A tyrosine stands out on the helical surface of FlgN from Thermodesulfitimonas autotrophica, where both helices of a 67-residue minibinder meet it. Around it stretches a long site of leucines, isoleucines and alanines, interspersed with polar side chains.

The target sequence: MERCTRLIGLLEEESAVLKEIITVAEEEIEAFVNGDHARILKAAARQEELSGLLVNLEKERQVLQQQLEEELHLPKNCRLSDLPGALPVEFRGPLAELSQRLQKYASVLLLFQARLYFLIERALTVEETVARLLSRARLKNDYAVAPREVGLVNQSV

The starting binder: DDDDDFEFSPYVVVRHRRRHNRRLLRRLVKYLGGEDSEELEELLEELDEAEDELDEEEEEEEEEEEE

Modelled complex:
């Protein structure tokens, strides 16, 4: 069953990409905690690169999945959890292990997504508050500085 | 002028990319299936709803029509 072997290979690659995305998410969280903007942006760029790899792997996996569904007479959009029972016995163990591993990585990523959501929203709220305060301070400074600047500098332009 | 650049936040960029990653993760979780899949999808939806509530005044983020 060449399609089953290819599916396992694609899922192994997706697993490896997800594991790396988890590592990058950990780095991003640490960068947020330390207020390190350069590291935040670097981690975000790396995560975008990895997400692009995952999108491409998912496109290939979806095509292969449709071919398997036709070959095995399975319902359209069959899920990974449904596949082991429909496959030759030699593929059931590897697919079950991959399914469990991918579910673990998804759960870890969801946890990190929740932490990053909180960190990002807090940081944005602080920045908006600071921006509002700075805008109000500039308005007051313009009143206080404009009269003095004209009087003090007087034609120094 | 450098002070005005302080208002441009890398966090906005990261928030946008994080939403993209959540959508990708949701599609993967749906494929993986099982009872854990439904719980994970619900949690991802809850994160989207929480984020939308904070950004209700920022309709533009939803209308960027992420593809």
């Amino acid at each position: 069953m060449e399609r089953c072997t290819r599916l396992i290979g694609l899922l192994e690659e997706e697993s490896a990409v997800l594991k790396e995305i988890i590592t990058v998410a950990e780095e991003e969280i640490e960068a947020f905690v330390n207020g390190d903007h350069a590291r935040i942006l670097k981690a975000a760029a790396r995560q975008e690169e990895l997400s692009g790899l995952l999108v491409n792997l998912e496109k290939e996996r979806q095509v292969l999945q449709q071919q398997l569904e036709e070959e095995l007479h399975l319902p359209k959009n069959c899920r990974l959890s449904d596949l082991p029972g429909a496959l030759p016995v030699e593929f059931r163990g590897p697919l079950a292990e991959l399914s469990q591993r991918l579910q673990k990585y998804a759960s870890v990523l969801l946890l990190f997504q929740a932490r990053l959501y909180f960190l990002i929203e807090r940081a944005l709220t602080v920045e908006e508050t600071v921006a509002r305060l700075l805008s109000r301070a500039r308005l007051k400074n313009d009143y206080a500085v404009a009269p003095r600047e004209v009087g003090l500098v007087n034609q120094s332009v | 002028d450098d002070d005005d650049d302080f208002e441009f936040s890398p966090y906005v960029v990261v928030r946008h990319r994080r939403r993209h990653n959540r959508r990708l993760l949701r599609r993967l979780v749906k494929y993986l299936g099982g009872e854990d899949s439904e719980e994970l999808e619900e949690l991802l939806e809850e994160l989207d709803e929480a984020e939308d509530e904070l950004d209700e005044e920022e309709e533009e983020e939803e209308e960027e029509e992420e593809e």

That tyrosine is the target's Tyr117. The binder's first helix runs along the site from target Phe32 to the loop around target Leu80, and its second returns past target Leu110 and Tyr117. Each candidate makes substitutions in the current lead, the best binder so far. Every structure and outcome here is computed by a structure prediction model, and none is measured in an assay.

What do F6M and L24V do in the first helix?

Prediction: The ranking is essentially unchanged, so the starting binder stays. Binder position 6 has no consistent partner with either side chain. The shorter Val24 keeps target Leu54 and Val55 but no longer reaches Ser51, suggesting that this contact is dispensable.

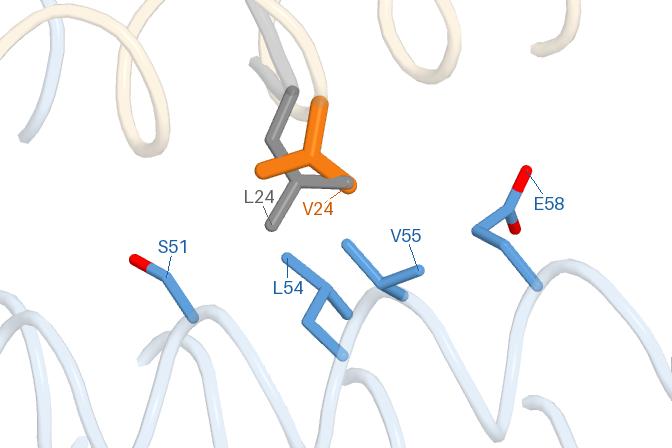
L24V, with the old side chain in gray, the new one in orange, and target Ser51, Leu54, Val55 and Glu58 in blue. Dashes in these pictures mark polar contacts in a single prediction; the description keeps to bonds found in a majority of the models.

How do D3M, V29R and E51D fare together?

Prediction: They are expected to destabilize the complex and are dropped. Binder Arg29 reaches target Leu110, but Met3 gives up a salt bridge to target Arg138, and the shorter Asp51 only grazes target Tyr117. Nearby binder leucines also lose contacts, so the cost could have several sources.

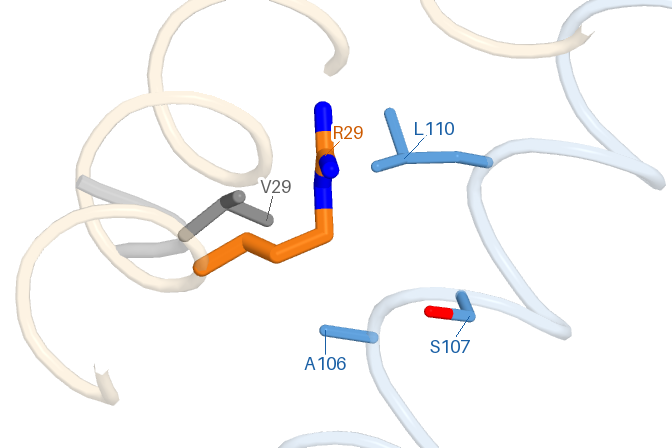
V29R beside target Ala106, Ser107 and Leu110.

What about V12Y, R17M, L25F and L43G?

Prediction: This candidate ranks level with the current lead and is not kept. Binder Tyr12 hydrogen-bonds to target Glu128, and Phe25 reaches target Ile21 and Leu54. Meanwhile, Met17 forfeits the salt bridge to target Glu48, and Gly43 all but leaves target Leu110. Gains and losses may cancel.

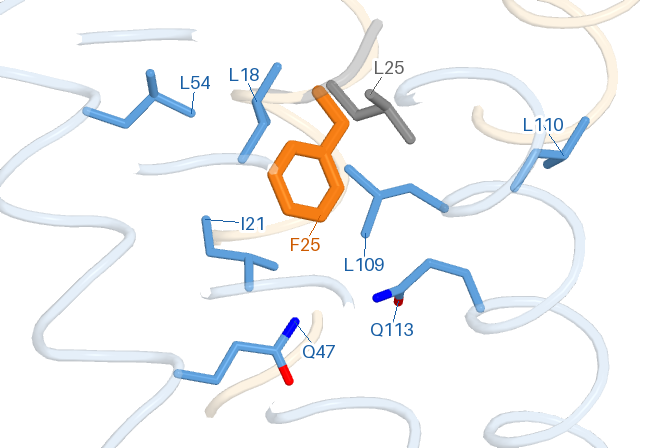
L25F among target Leu18, Ile21, Leu54, Leu109 and Gln113.

Does P10S alone make a difference?

Prediction: The ranking holds steady, and proline stays. Binder Ser10 remains against target Leu41 and replaces proline's packing against target His37 with a hydrogen bond. Its binder neighbors Ser9 and Tyr11 lose hydrogen bonds, possibly offsetting the new one.

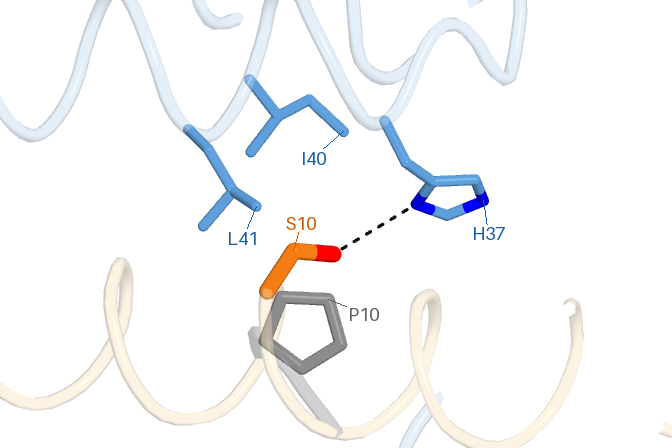
P10S near target His37, Ile40 and Leu41.

What follows from D3K with V12M?

Prediction: The pair is neutral and is set aside. Binder Met12 settles against target Leu124, which valine only brushed, while Lys3 loses the salt bridge to target Arg138. The bridge from binder Arg15 to target Glu121 also goes, so neither looks essential.

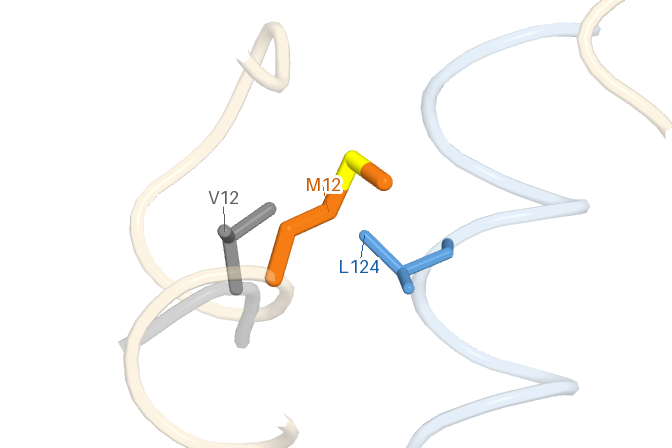
V12M next to target Leu124.

What if R15K exchanges one positive side chain for another?

Prediction: Modelled stability is about the same, and the current lead stands. Binder Lys15 preserves the salt bridge to target Glu121 and the contact with Ile120. It loses arginine's reach to target Leu124, at no apparent cost.

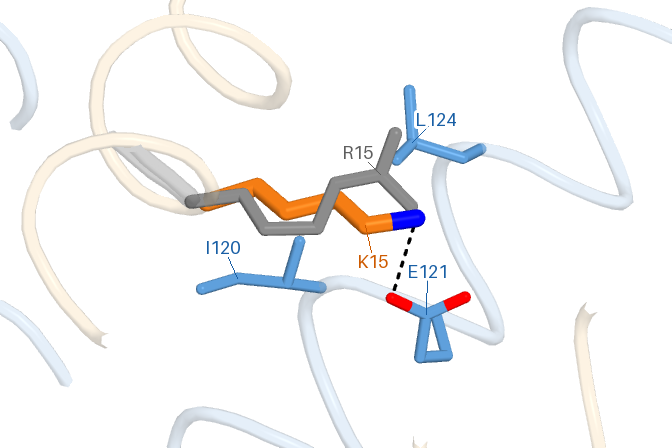
R15K with target Ile120, Glu121 and Leu124.

Where do E7S and L40V land?

Prediction: They land alongside the current lead without replacing it. Binder position 7 has no lasting target contact before or after. On the second helix, the smaller Val40 lets go of target Ser107 but retains its hydrophobic contact with Leu110.

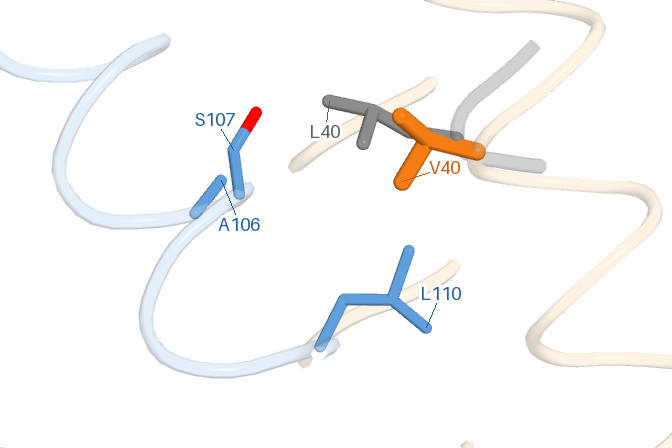
L40V facing target Ala106, Ser107 and Leu110.

How does the complex respond to R15L, L40I and E64I?

Prediction: This candidate ranks higher and becomes the current lead. Binder Leu15 keeps target Ile120, a natural partner for a hydrophobic side chain, while shedding the salt bridge to Glu121. Ile40 moves from target Ser107 and Leu110 to Gln103, and binder position 64 stays out of the interface. Binder Arg22 also gains a hydrogen bond to target Gln113. No single substitution can take the credit.

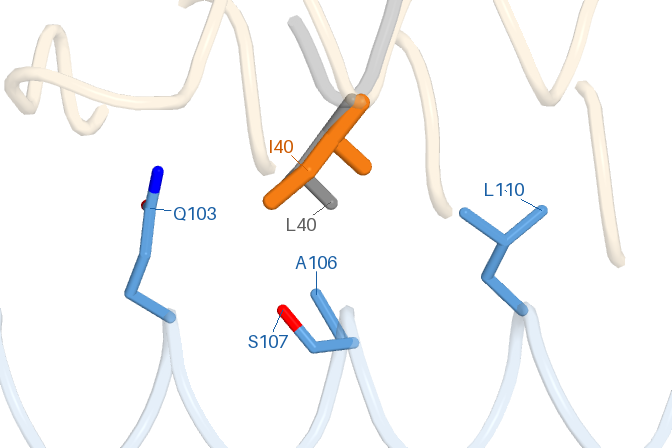
L40I with target Gln103, Ala106, Ser107 and Leu110.

What happens when N21Q lengthens an amide midway along the first helix?

Prediction: It is expected to stabilize the complex and is carried forward. Binder Asn21 hydrogen-bonds to target Ser51, whereas Gln21 bonds to target Gln47 and Gln113 and rests against Leu109. The extra methylene probably lets the amide span the gap between target helices. Since this substitution comes alone, the gain belongs to it.

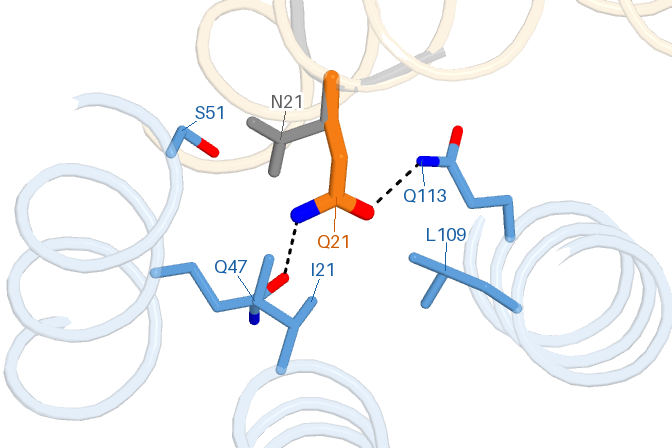
N21Q amid target Gln47, Ser51, Leu109 and Gln113.

What comes of V14K, L24T and G33Q?

Prediction: The result is a tie, leaving the current lead in place. Binder Lys14 abandons valine's hydrophobic contacts with target Leu116 and Ile120. Thr24 holds on to target Leu54 and Val55, and Gln33 in the binder's loop hydrogen-bonds to target Arg79. The binder also shifts on the site, which may compensate for the lost packing.

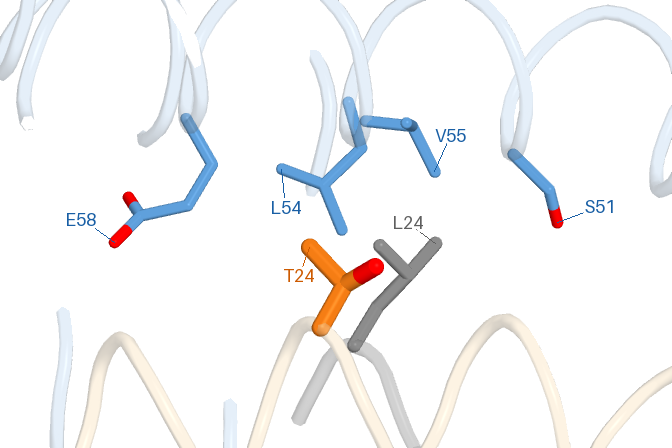
L24T alongside target Ser51, Leu54, Val55 and Glu58.

How do V13Y and R18G play out?

Prediction: Together they rank higher, and both join the current lead. Where binder Val13 meets target Leu41, Tyr13 lies against target Ala44 and hydrogen-bonds to Glu48. Gly18 surrenders arginine's packing against target Gln113 and Leu116, yet binder Arg17 gains a salt bridge to target Glu28, and Gln21 a hydrogen bond to target Ser51. Removing bulk may let the helix settle, though the tyrosine could equally be responsible.

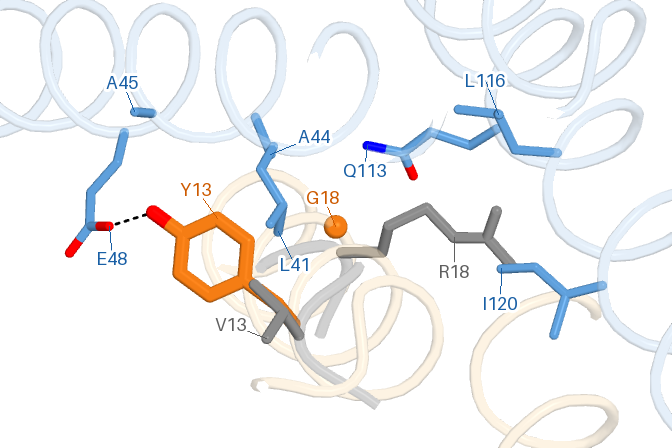
R18G and V13Y with target Leu41, Ala44, Glu48, Gln113 and Leu116.

What is the effect of R17Q, R22N and L25W?

Prediction: The candidate ranks far lower and is discarded. Binder Gln17 loses the salt bridge to target Glu28, and the short Asn22 loses arginine's contact with target Leu110 and hydrogen bond to Gln113. Trp25 finds new partners in target Ile21 and Leu54, but the binder changes position, perhaps to accommodate the large ring.

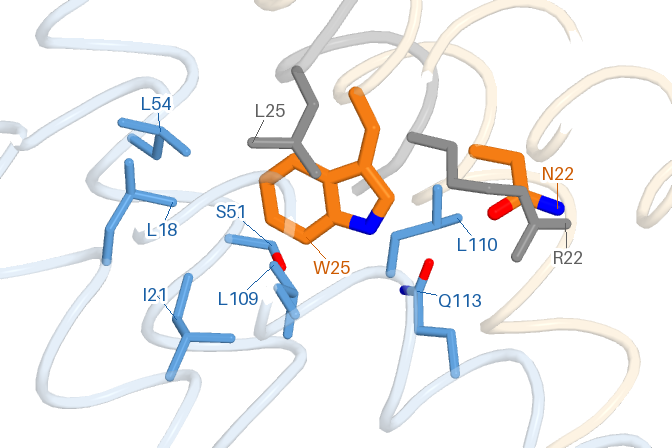
L25W and R22N among target Leu18, Ile21, Leu54, Leu110 and Gln113.

Where do Y11F, V12I, Y31R and E59Y leave the design?

Prediction: They are expected to destabilize the complex severely, and none is kept. Binder Phe11 retains the tyrosine's hydrophobic partners, while positions 12 and 59 make no regular target contact. Suspicion therefore falls on binder Arg31. It keeps the backbone hydrogen bond to target Leu80, but loses the ring's packing against target Arg61, Gln65, Arg79 and Leu80 and puts a positive charge beside Arg61.

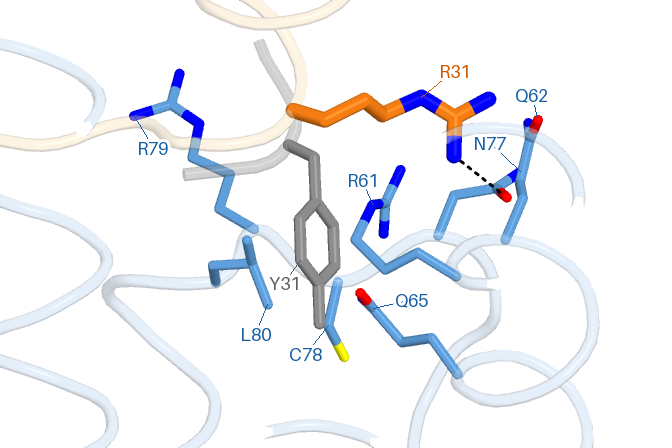
Y31R near target Arg61, Gln65, Arg79 and Leu80.

And Y31Q, paired with E61K?

Prediction: This pair ranks lower, so the current lead remains. Binder Gln31 hydrogen-bonds to target Arg61 but again lacks the ring's packing. Binder Lys61 trades a nearby like charge, target Glu128, for a salt bridge to Glu127. That trade looks favorable, making the missing ring the likelier cause.

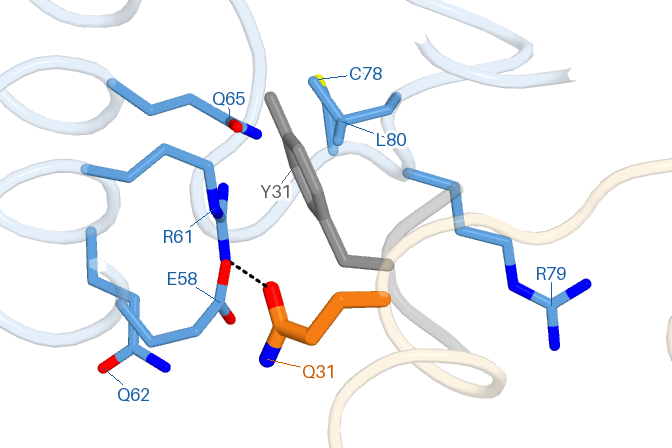
Y31Q beside target Glu58, Arg61, Gln65 and Leu80.

What do R22L and A50R bring?

Prediction: The modelled complex is destabilized, and both are left behind. Binder Leu22 turns to target Tyr117, giving up Leu110 and the hydrogen bond to Gln113. Arg50 gains a salt bridge to target Glu121 but loses a backbone hydrogen bond to Tyr117. The lost hydrogen bonds may outweigh the new charge pair.

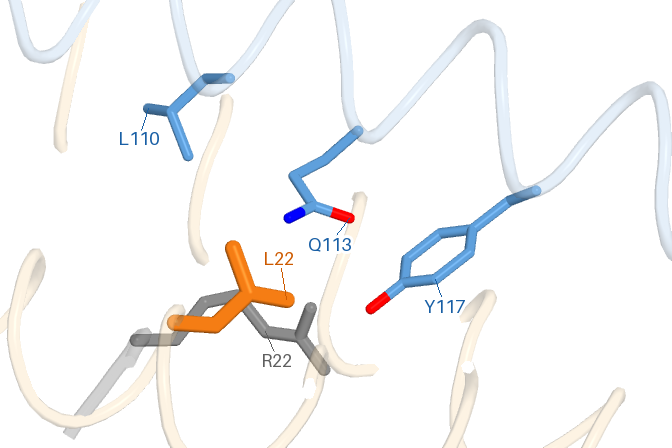
R22L with target Leu110, Gln113 and Tyr117.

How does a candidate with V14W, R22Y and L47H compare?

Prediction: It falls far below the current lead and is not retained. Binder Trp14 exchanges target Glu28 and Phe32 for Tyr117, Tyr22 loses the hydrogen bond to target Gln113, and His47 only skims target Leu110 and Ala114. The binder moves, pulling its Tyr11 off target Phe32 and Ile120. Crowding by tryptophan is plausible, though any of the three could contribute.

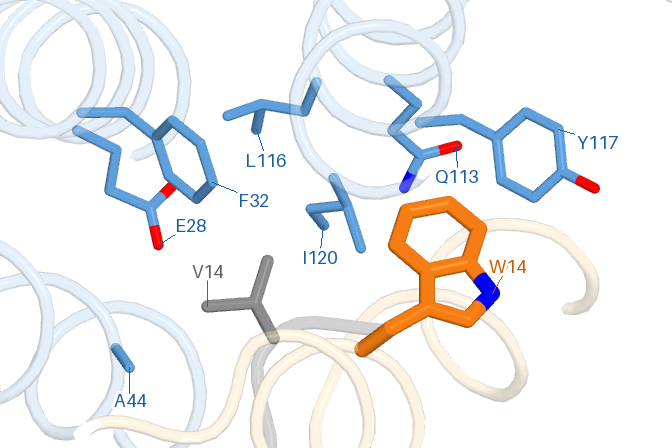
V14W amid target Glu28, Phe32, Tyr117 and Ile120.

Does E61V matter, late in the second helix?

Prediction: The ranking hardly moves, and glutamate stays. Binder Val61 removes a negative charge near target Glu128 but finds no partner of its own. That repulsion is apparently of little consequence.

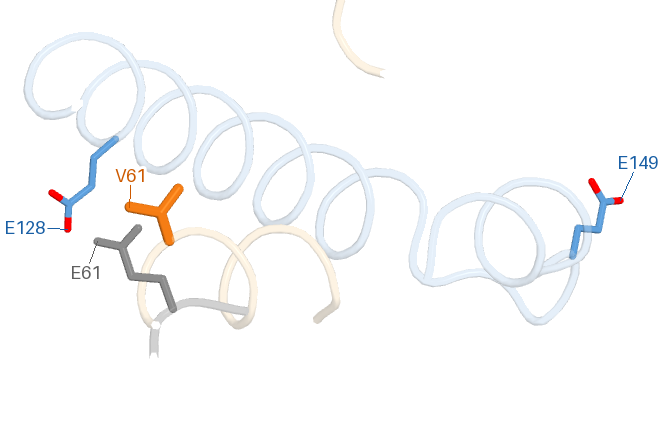
E61V near target Glu128 and Glu149.

What results from P10T, R17I, L44A and E65L?

Prediction: The set is expected to stabilize the complex and becomes the current lead. Binder Ile17 gives up the salt bridge to target Glu28 but adds Ala44 to its contacts with Gln47 and Glu48. Thr10 swaps target His37 for Ile40, binder Ala44 still meets target Leu110, and binder Leu65 stays clear of the target. Better nonpolar packing may explain the gain, but no substitution is tested alone.

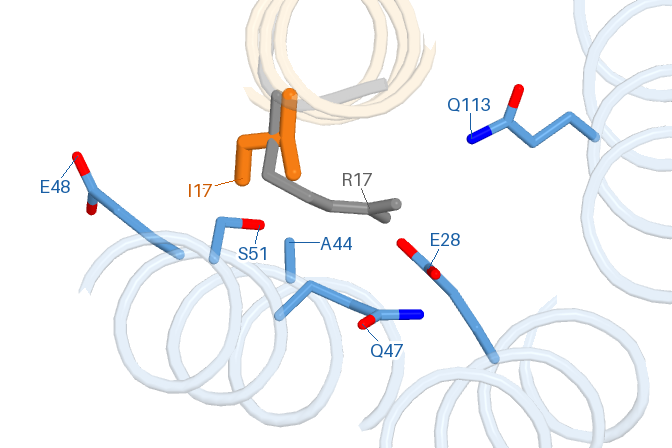
R17I facing target Glu28, Ala44, Gln47 and Glu48.

What do V14I, Y31F and S37E change?

Prediction: The rank is much the same, and they are not adopted. Binder Ile14 keeps valine's partners, target Glu28 and Ile120, while Glu37 forms a salt bridge to target Arg79. Phe31 loses the hydrogen bond to target Gln65 but still lies against Arg61, Gln65 and Leu80, suggesting that the ring matters more than its hydroxyl.

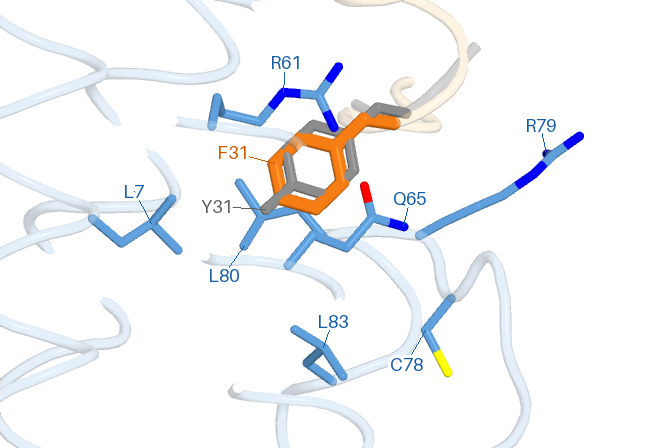
Y31F among target Leu7, Arg61, Gln65 and Leu80.

The best design overall carries P10T, V13Y, R15L, R17I, R18G, N21Q, L40I, L44A, E64I and E65L. It ranks far higher than the starting binder, and its interface is predicted with confidence.

Its sequence: DDDDDFEFSTYVYVLHIGRHQRRLLRRLVKYLGGEDSEEIEELAEELDEAEDELDEEEEEEEEILEE

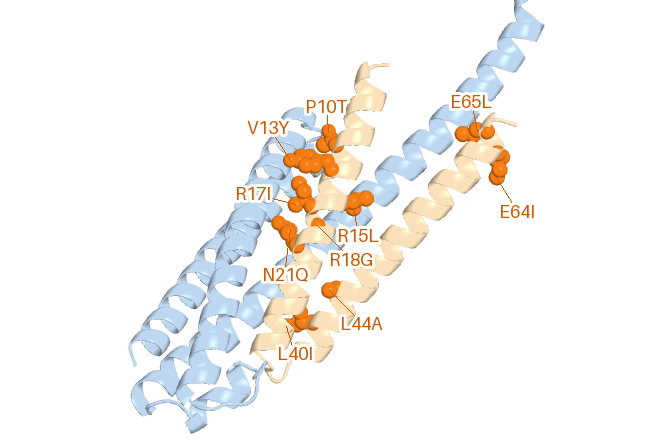
The whole final complex, with the target in pale blue, the binder in pale orange and the side chains that differ from the start as orange spheres.

So what does FlgN want from a binder? The predictions favor a first helix with a largely hydrophobic face. Binder Tyr11, Val14 and Leu15 gather around target Ile120, Tyr13 and Ile17 cover target Ala44, and Leu24 and Leu25 meet target Leu54 and Leu109, respectively. On the second helix, binder Leu47, Ala50, Glu51 and Leu54 surround target Tyr117.

In the middle, they favor long polar side chains that reach target Gln113. Glutamine at binder position 21 has the clearest support. Arginine at 22 also looks worth keeping, since every candidate replacing it ranks lower, although each carries other substitutions. At binder position 31, the preference appears to be an aromatic ring, tyrosine or phenylalanine, next to the backbone hydrogen bonds with target Leu80 and Ser81.

The predictions argue against arginine or glutamine at binder position 31 and, more tentatively, against tryptophan at 14 or 25. Salt bridges often come and go with little apparent effect, so they seem a poor trade for close packing and the central hydrogen bonds.